Shaping a nanobody against an acylphosphatase

The starting design is a 113-residue nanobody (VHH) that lies across a helix, a loop and a strand of an acylphosphatase from Dependentiae bacterium. None of these binders has been made or assayed, so the structures and binding effects are all predictions.

Target sequence: MKKCLKIMFSGDIPENFLKKSVQKYAQDLEIEGTAQHISSDQGVKIIACGLIETVEELLDVIHKEAAKIGIEDIQIEPFIKEKDYRGVFRIIE

Starting design: DVQLQASGGGSVQAGGSLRLSCVASQNISDIYAIGWYRQVPGSQRERVALILPRSIDYAGSVEGRFTISRDNAKNSIYLQMNNLKPEDSAVYYCRALLYRTYWGQGTQVTVSS

Co-folded model of the target and the binder:
């Protein structure tokens, strides 16, 4: 069973956080979607779509990785997939 | 919206135990994260124990002494705090993450020497 989530948080986020702490794990879990920095809020937006078990595992990783950099306030929102991510997870510059 | 009611705080001597409870106003079985945070005046809230979708995560300072548990039938989570130390004194807050973060009111824990 597949699920799509929008995951957002803000704070002092290192520039390499999305690559090292999100993209790597999402690719290993075969999750498709995107991650991007949101300059207006000094935050990130992560779109993750995949099997419910793998998306839940990515959520565990994201909670733990965000906690390492002092971020505990994360927003999660289910959504209906409107874009074709072509089976890949990438960082949007 | 989810309402969270924390209770069970109080004063104890070092080495003692307390059990915190948090009751949610609705079903908690499908939450993305639920657990306990604490705050000392002048500091940021810090994570104590968190039930995640596929794991349980404890702060290193409480691991082995504190145990988080869940009773879905009562829409409640608990924090069993054993071998309490003066540095555990803080206001303890329960937190639930569904679509957004919900916080309960704090309950004071005071541990004296």
């Amino acid at each position: 069973m597949k699920k799509c989530l929008k995951i957002m948080f803000s704070g002092d986020i290192p520039e390499n956080f999305l690559k090292k702490s999100v993209q790597k794990y999402a690719q290993d879990l075969e999750i498709e979607g995107t991650a991007q920095h949101i300059s207006s809020d000094q935050g990130v937006k992560i779109i993750a779509c995949g099997l419910i078990e793998t998306v839940e595992e990515l959520l565990d990783v994201i909670h733990k990785e965000a906690a390492k950099i002092g971020i505990e306030d994360i927003q999660i929102e289910p959504f209906i997939k409107e874009k074709d991510y072509r089976g890949v997870f990438r960082i949007i510059e | 919206d989810v309402q969270l009611q924390a209770s069970g705080g109080g004063s104890v001597q070092a080495g003692g135990s307390l059990r915190l409870s948090c009751v949610a106003s609705q079903n908690i079985s499908d939450i993305y994260a639920i657990g306990w945070y604490r705050q000392v005046p002048g500091s940021q809230r810090e994570r104590v124990a968190l039930i995640l979708p596929r794991s349980i995560d404890y702060a290193g300072s409480v691991e082995g002494r504190f145990t988080i548990s869940r009773d879905n039938a009562k829409n409640s989570i608990y924090l069993q705090m054993n071998n309490l130390k003066p540095e555990d004194s803080a206001v303890y807050y329960c937190r639930a993450l569904l679509y957004r973060t919900y916080w309960g009111q704090g309950t004071q824990v005071t541990v004296s020497s």

Residues are numbered sequentially along each chain, not by an antibody scheme. The binder's CDR2 loop covers the target's helix from Glu53 to Lys64, while Tyr32 in CDR1 rests on the target's Leu5, Leu59 and Ile76. CDR3 follows the target from Glu72 to Ile76, and the framework residues Tyr37 and Arg47 also reach the target's Glu72. Each mutant is built from and compared with the template, meaning the best design so far, which is initially the starting design.

1. What happens with R54Y, in CDR2? Predicted binding is weaker. The binder's Arg54 lies against the target's Glu53, Glu56 and Glu57, forming a salt bridge with Glu56 and a backbone hydrogen bond to Asp60. The tyrosine mutant has no reliable pose, probably because a neutral ring cannot complement this acidic patch.

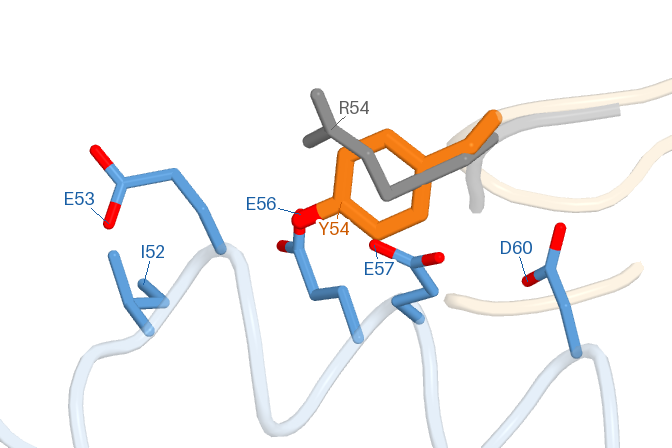
R54Y laid onto the template's pose near the target's Glu53, Glu56, Glu57 and Asp60, with the old side chain gray, the new one orange and target residues blue. Each close-up shows one of several predicted models, with close polar atoms joined by dashes; a bond that most other predictions lack is treated as absent in the text.

2. How does S55A, next along the loop, fare? It is predicted to destabilize the complex. The binder's Ser55 hydrogen-bonds to the target's Asp60 and Lys64, and also bonds to Asp60 through its backbone. Alanine lacks the hydroxyl, which may be why the mutant finds no dependable placement.

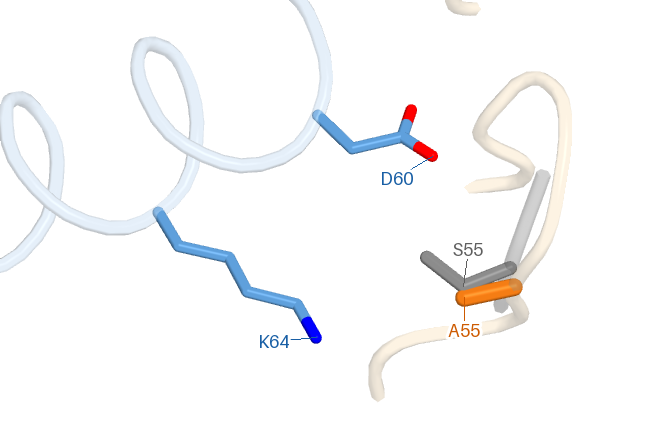
S55A with the target's Asp60 and Lys64.

3. What does L97Y do in CDR3? Predicted binding is essentially unchanged. The binder's Leu97 touches the target's Ile74 and Ile76, whereas tyrosine keeps only Ile74. A new salt bridge between the binder's Arg95 and the target's Asp73 may offset that loss. The template keeps leucine.

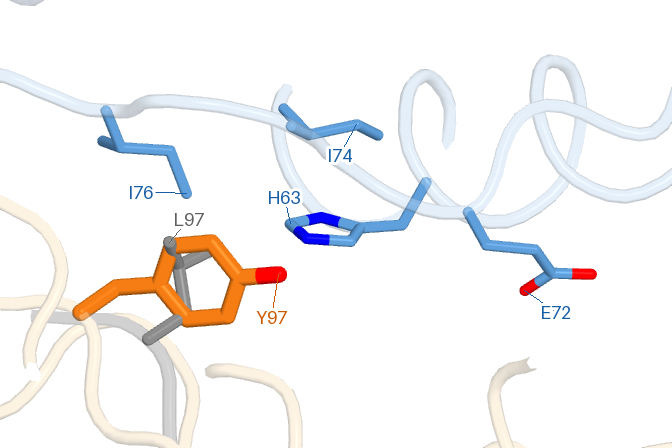
L97Y with the target's His63, Glu72, Ile74 and Ile76.

4. What follows from P53I, in CDR2? The modelled interaction gets much stronger. The binder's Pro53 touches only the target's Glu56, but isoleucine also reaches Leu59 and makes a backbone hydrogen bond to Asp60. Extra nonpolar surface and a backbone NH, which proline lacks, are plausible reasons. Elsewhere, the binder's Asp57 meets the target's Lys64 and its Arg95 bonds to His63, while its Tyr32 loses Leu5 and its Tyr37 loses a bond to Glu72. This mutant becomes the template.

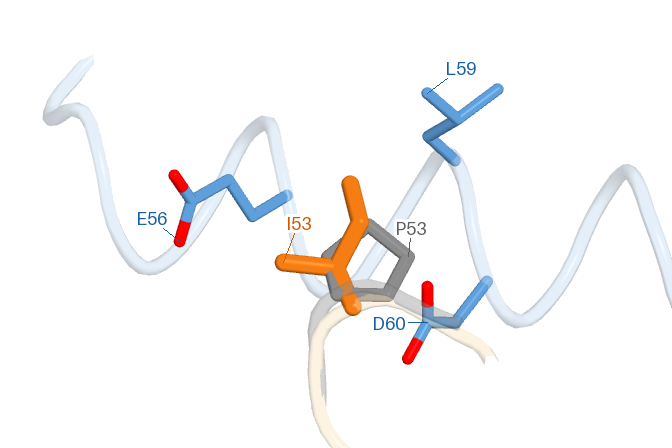
P53I with the target's Glu56, Leu59 and Asp60.

5. What is the effect of Y99N, in CDR3? Predicted binding is improved, and the replacement is carried forward. Both residues make the same backbone-to-backbone hydrogen bond with the target's Ile76, so the local contacts do not explain the gain. Farther away, the binder's Leu50 now touches the target's His63, and its Arg54 regains contact with Glu53.

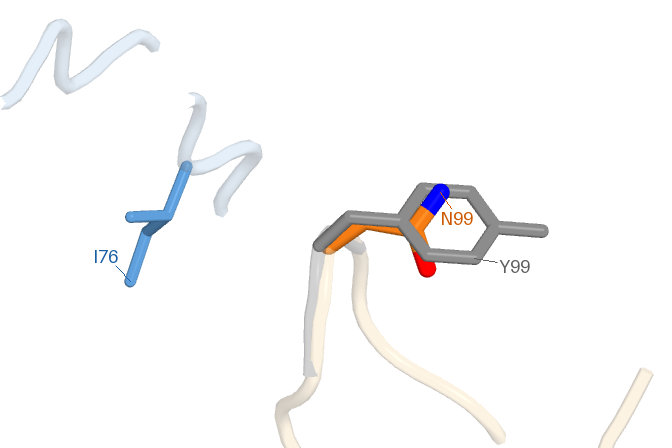
Y99N with the target's Ile76.

6. How does the template respond to L97W? The mutant is far less likely to bind, by the model. The binder's Leu97 rests on the target's Ile74 and Ile76, but with tryptophan no convincing pose emerges. Since tyrosine was tolerated earlier, the site may have room for one ring but not a fused pair.

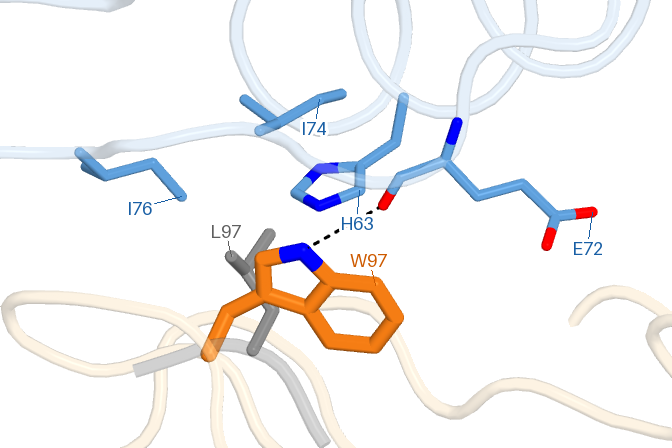
L97W with the target's His63, Glu72, Ile74 and Ile76.

7. What about R95S, at the base of CDR3? Predicted binding is much weaker. The binder's Arg95 hydrogen-bonds to the target's His63 and to the backbone of Glu72, linking helix and loop. Serine, presumably too short for this, makes no lasting target contact, and the binder adopts another pose.

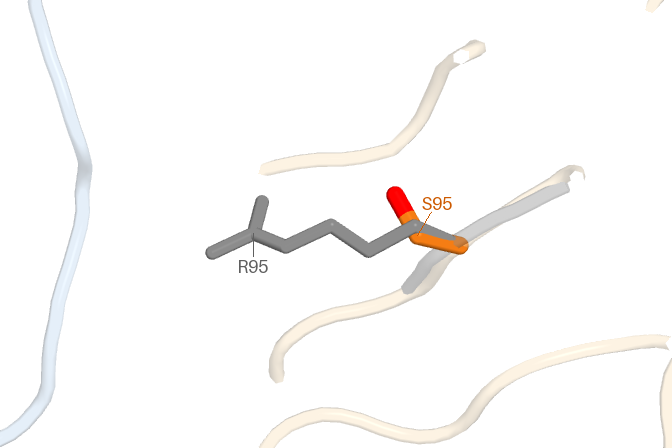
R95S, with the earlier binder laid onto the mutant's pose and no target residues drawn.

8. Does L52F, in CDR2, make a difference? The modelled interaction stays about as strong. Like the binder's Leu52, phenylalanine lies over the target's Asp60, His63 and Lys64. Other contacts trade off: the binder's Tyr37 bonds to the target's Glu72, for example, while its Leu50 leaves His63. The template is retained.

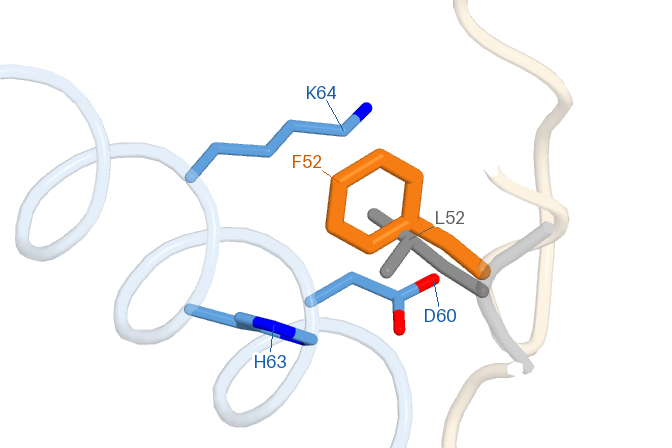
L52F with the target's Asp60, His63 and Lys64.

9. And L52H, at the same position? It is predicted to destabilize the complex severely. Histidine touches the same three target residues as leucine, but the binder's Leu50, Ile53 and Arg54 lose their packing against the target's His63, Leu59 and Glu56, respectively. A polar ring may be a poor cover for the helix's nonpolar side-chain surfaces.

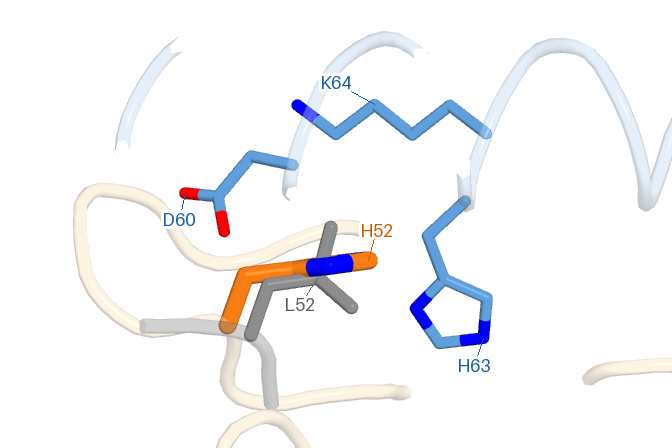
L52H with the target's Asp60, His63 and Lys64.

10. What comes of I53R? Predicted binding is sharply reduced. Arginine forms a salt bridge with the target's Glu56, but gives up isoleucine's contact with Leu59 and its backbone bond to Asp60. It also brings a positive charge close to the target's Lys3, and the binder's Ser55 loses its bonds to Asp60. These costs appear to outweigh the new ion pair.

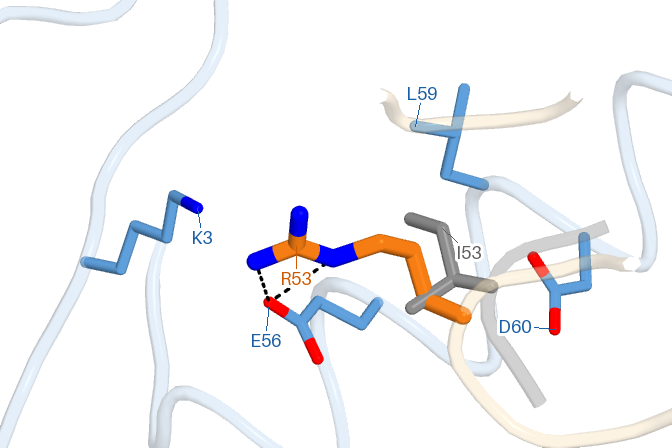
I53R with the target's Lys3, Glu56, Leu59 and Asp60.

11. How does T101Q, in CDR3, compare? The modelled interaction gets much weaker. The binder's Thr101 touches the target's Asp73 and hydrogen-bonds to the backbone of Ile74, while glutamine keeps only the Asp73 contact. The binder's Asn99 also loses its bond to the target's Ile76, and its Arg95 the bond to His63. The longer side chain may unsettle CDR3 as a whole.

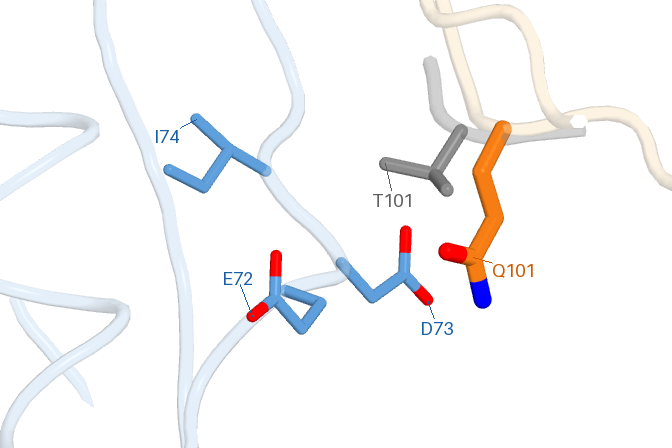
T101Q with the target's Glu72, Asp73 and Ile74.

12. What does Y32F do in CDR1? By the model, this mutant is much less likely to bind. Phenylalanine sits on the target's Leu59 and Ile76 just as tyrosine does, so these contacts leave the drop unexplained. The binder's Ser55 loses its bonds to the target's Asp60, which hints at an indirect effect of removing the hydroxyl.

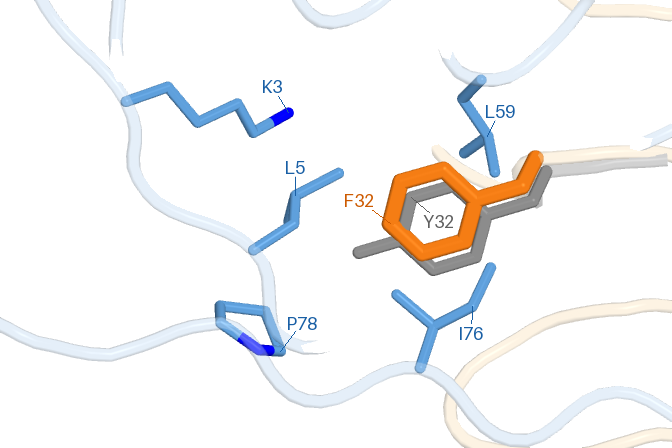
Y32F with the target's Lys3, Leu5, Leu59, Ile76 and Pro78.

13. Where does L52A lead? Predicted binding is far weaker. The binder's Leu52 spans the target's Asp60, His63 and Lys64, and with alanine the pose becomes uncertain. Together with the phenylalanine and histidine mutants, this suggests that the position needs both bulk and nonpolar character.

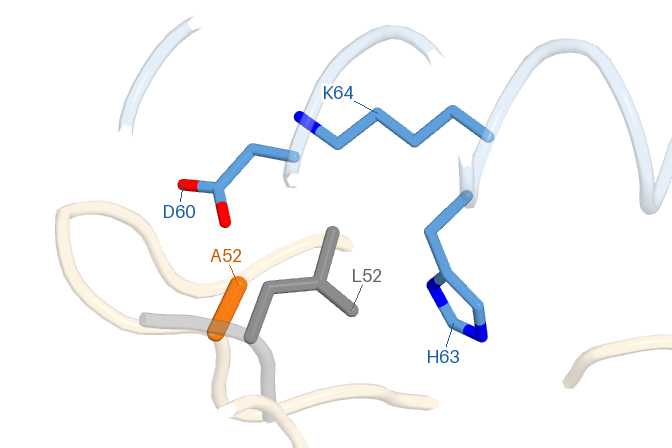
L52A with the target's Asp60, His63 and Lys64.

14. What happens with S55R? The replacement is predicted to destabilize the complex greatly. Serine's hydrogen bonds to the target's Asp60 and Lys64 give way to a model with no trustworthy pose. Arginine may be too large here, or be repelled by Lys64. With alanine also disfavored, a small polar residue seems the best fit.

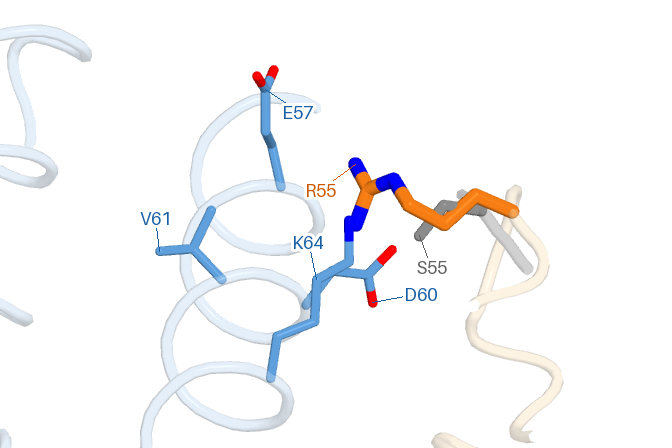
S55R laid onto the template's pose near the target's Glu57, Asp60, Val61 and Lys64.

15. What is the result of T101V? Predicted binding is stronger, and this mutant becomes the template. Valine keeps threonine's contact with the target's Asp73 but not its bonds to Ile74. Hydrogen bonds from the binder's Ser55 to the target's Lys64, and from its Trp103 to Asp73, also disappear, so the contacts do not account for the gain. Unlike glutamine, valine preserves threonine's compact, branched shape, which may matter more than polarity.

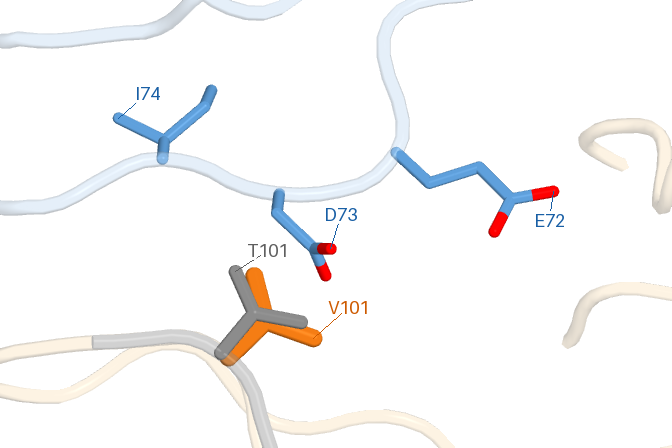
T101V with the target's Glu72, Asp73 and Ile74.

16. How does R95K fare? Predicted binding is greatly reduced. Lysine retains arginine's hydrogen bonds to the target's His63 and the Glu72 backbone, and even adds a salt bridge with Glu72. The contacts offer no explanation, though arginine's long reach and flat guanidinium group may supply something neither lysine nor serine can.

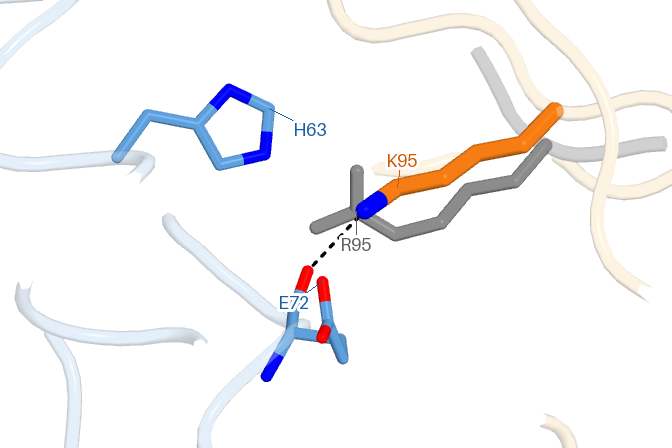
R95K with the target's His63 and Glu72.

17. What does I53P, a return to the starting residue, do? The modelled interaction gets far weaker. Isoleucine touches the target's Glu56 and Leu59 and bonds through its backbone to Asp60, whereas the proline mutant has no well-defined pose. Isoleucine evidently still matters after the CDR3 replacements.

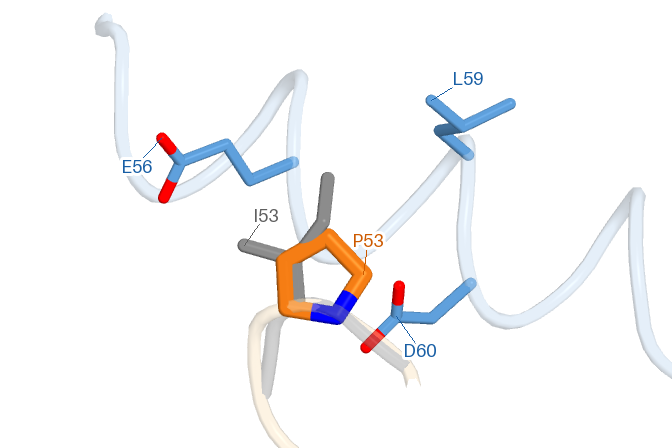
I53P laid onto the template's pose near the target's Glu56, Leu59 and Asp60.

The best design overall carries P53I, Y99N and T101V. Its predicted binding is much stronger than that of the starting design, and its interface is modelled with confidence.

Final design: DVQLQASGGGSVQAGGSLRLSCVASQNISDIYAIGWYRQVPGSQRERVALILIRSIDYAGSVEGRFTISRDNAKNSIYLQMNNLKPEDSAVYYCRALLNRVYWGQGTQVTVSS

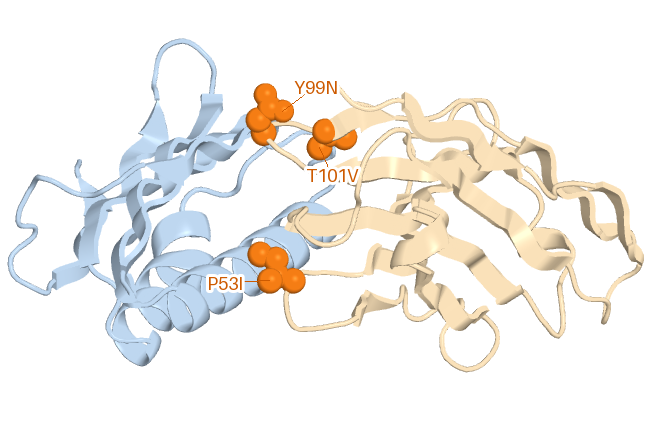
The whole final complex, with the target pale blue, the binder pale orange and the side chains that differ from the start as orange spheres.

On the target's helix, the predictions favor a CDR2 that combines nonpolar packing with well-placed polar groups. Binder position 52 wants leucine or phenylalanine over the target's Asp60, His63 and Lys64. Position 53 wants isoleucine, which reaches Leu59 and offers a backbone bond to Asp60. Arginine at 54 suits the target's glutamate patch, and serine at 55 fits beside Asp60.

Toward the target's loop and strand, the predictions favor the binder's Arg95 bridging His63 and Glu72, with leucine at 97 against Ile74 and Ile76, although tyrosine is tolerated. They prefer asparagine at 99, whose backbone pairs with the target's Ile76, and compact valine at 101 beside Asp73. In CDR1, they favor keeping Tyr32, hydroxyl included, on the target's Leu59 and Ile76.

The binder residues to avoid, by the model, are phenylalanine at 32, alanine or histidine at 52, proline or arginine at 53, tyrosine at 54, alanine or arginine at 55, serine or lysine at 95, tryptophan at 97 and glutamine at 101. Although this face of the target is acidic, an extra salt bridge is no guarantee of stronger predicted binding.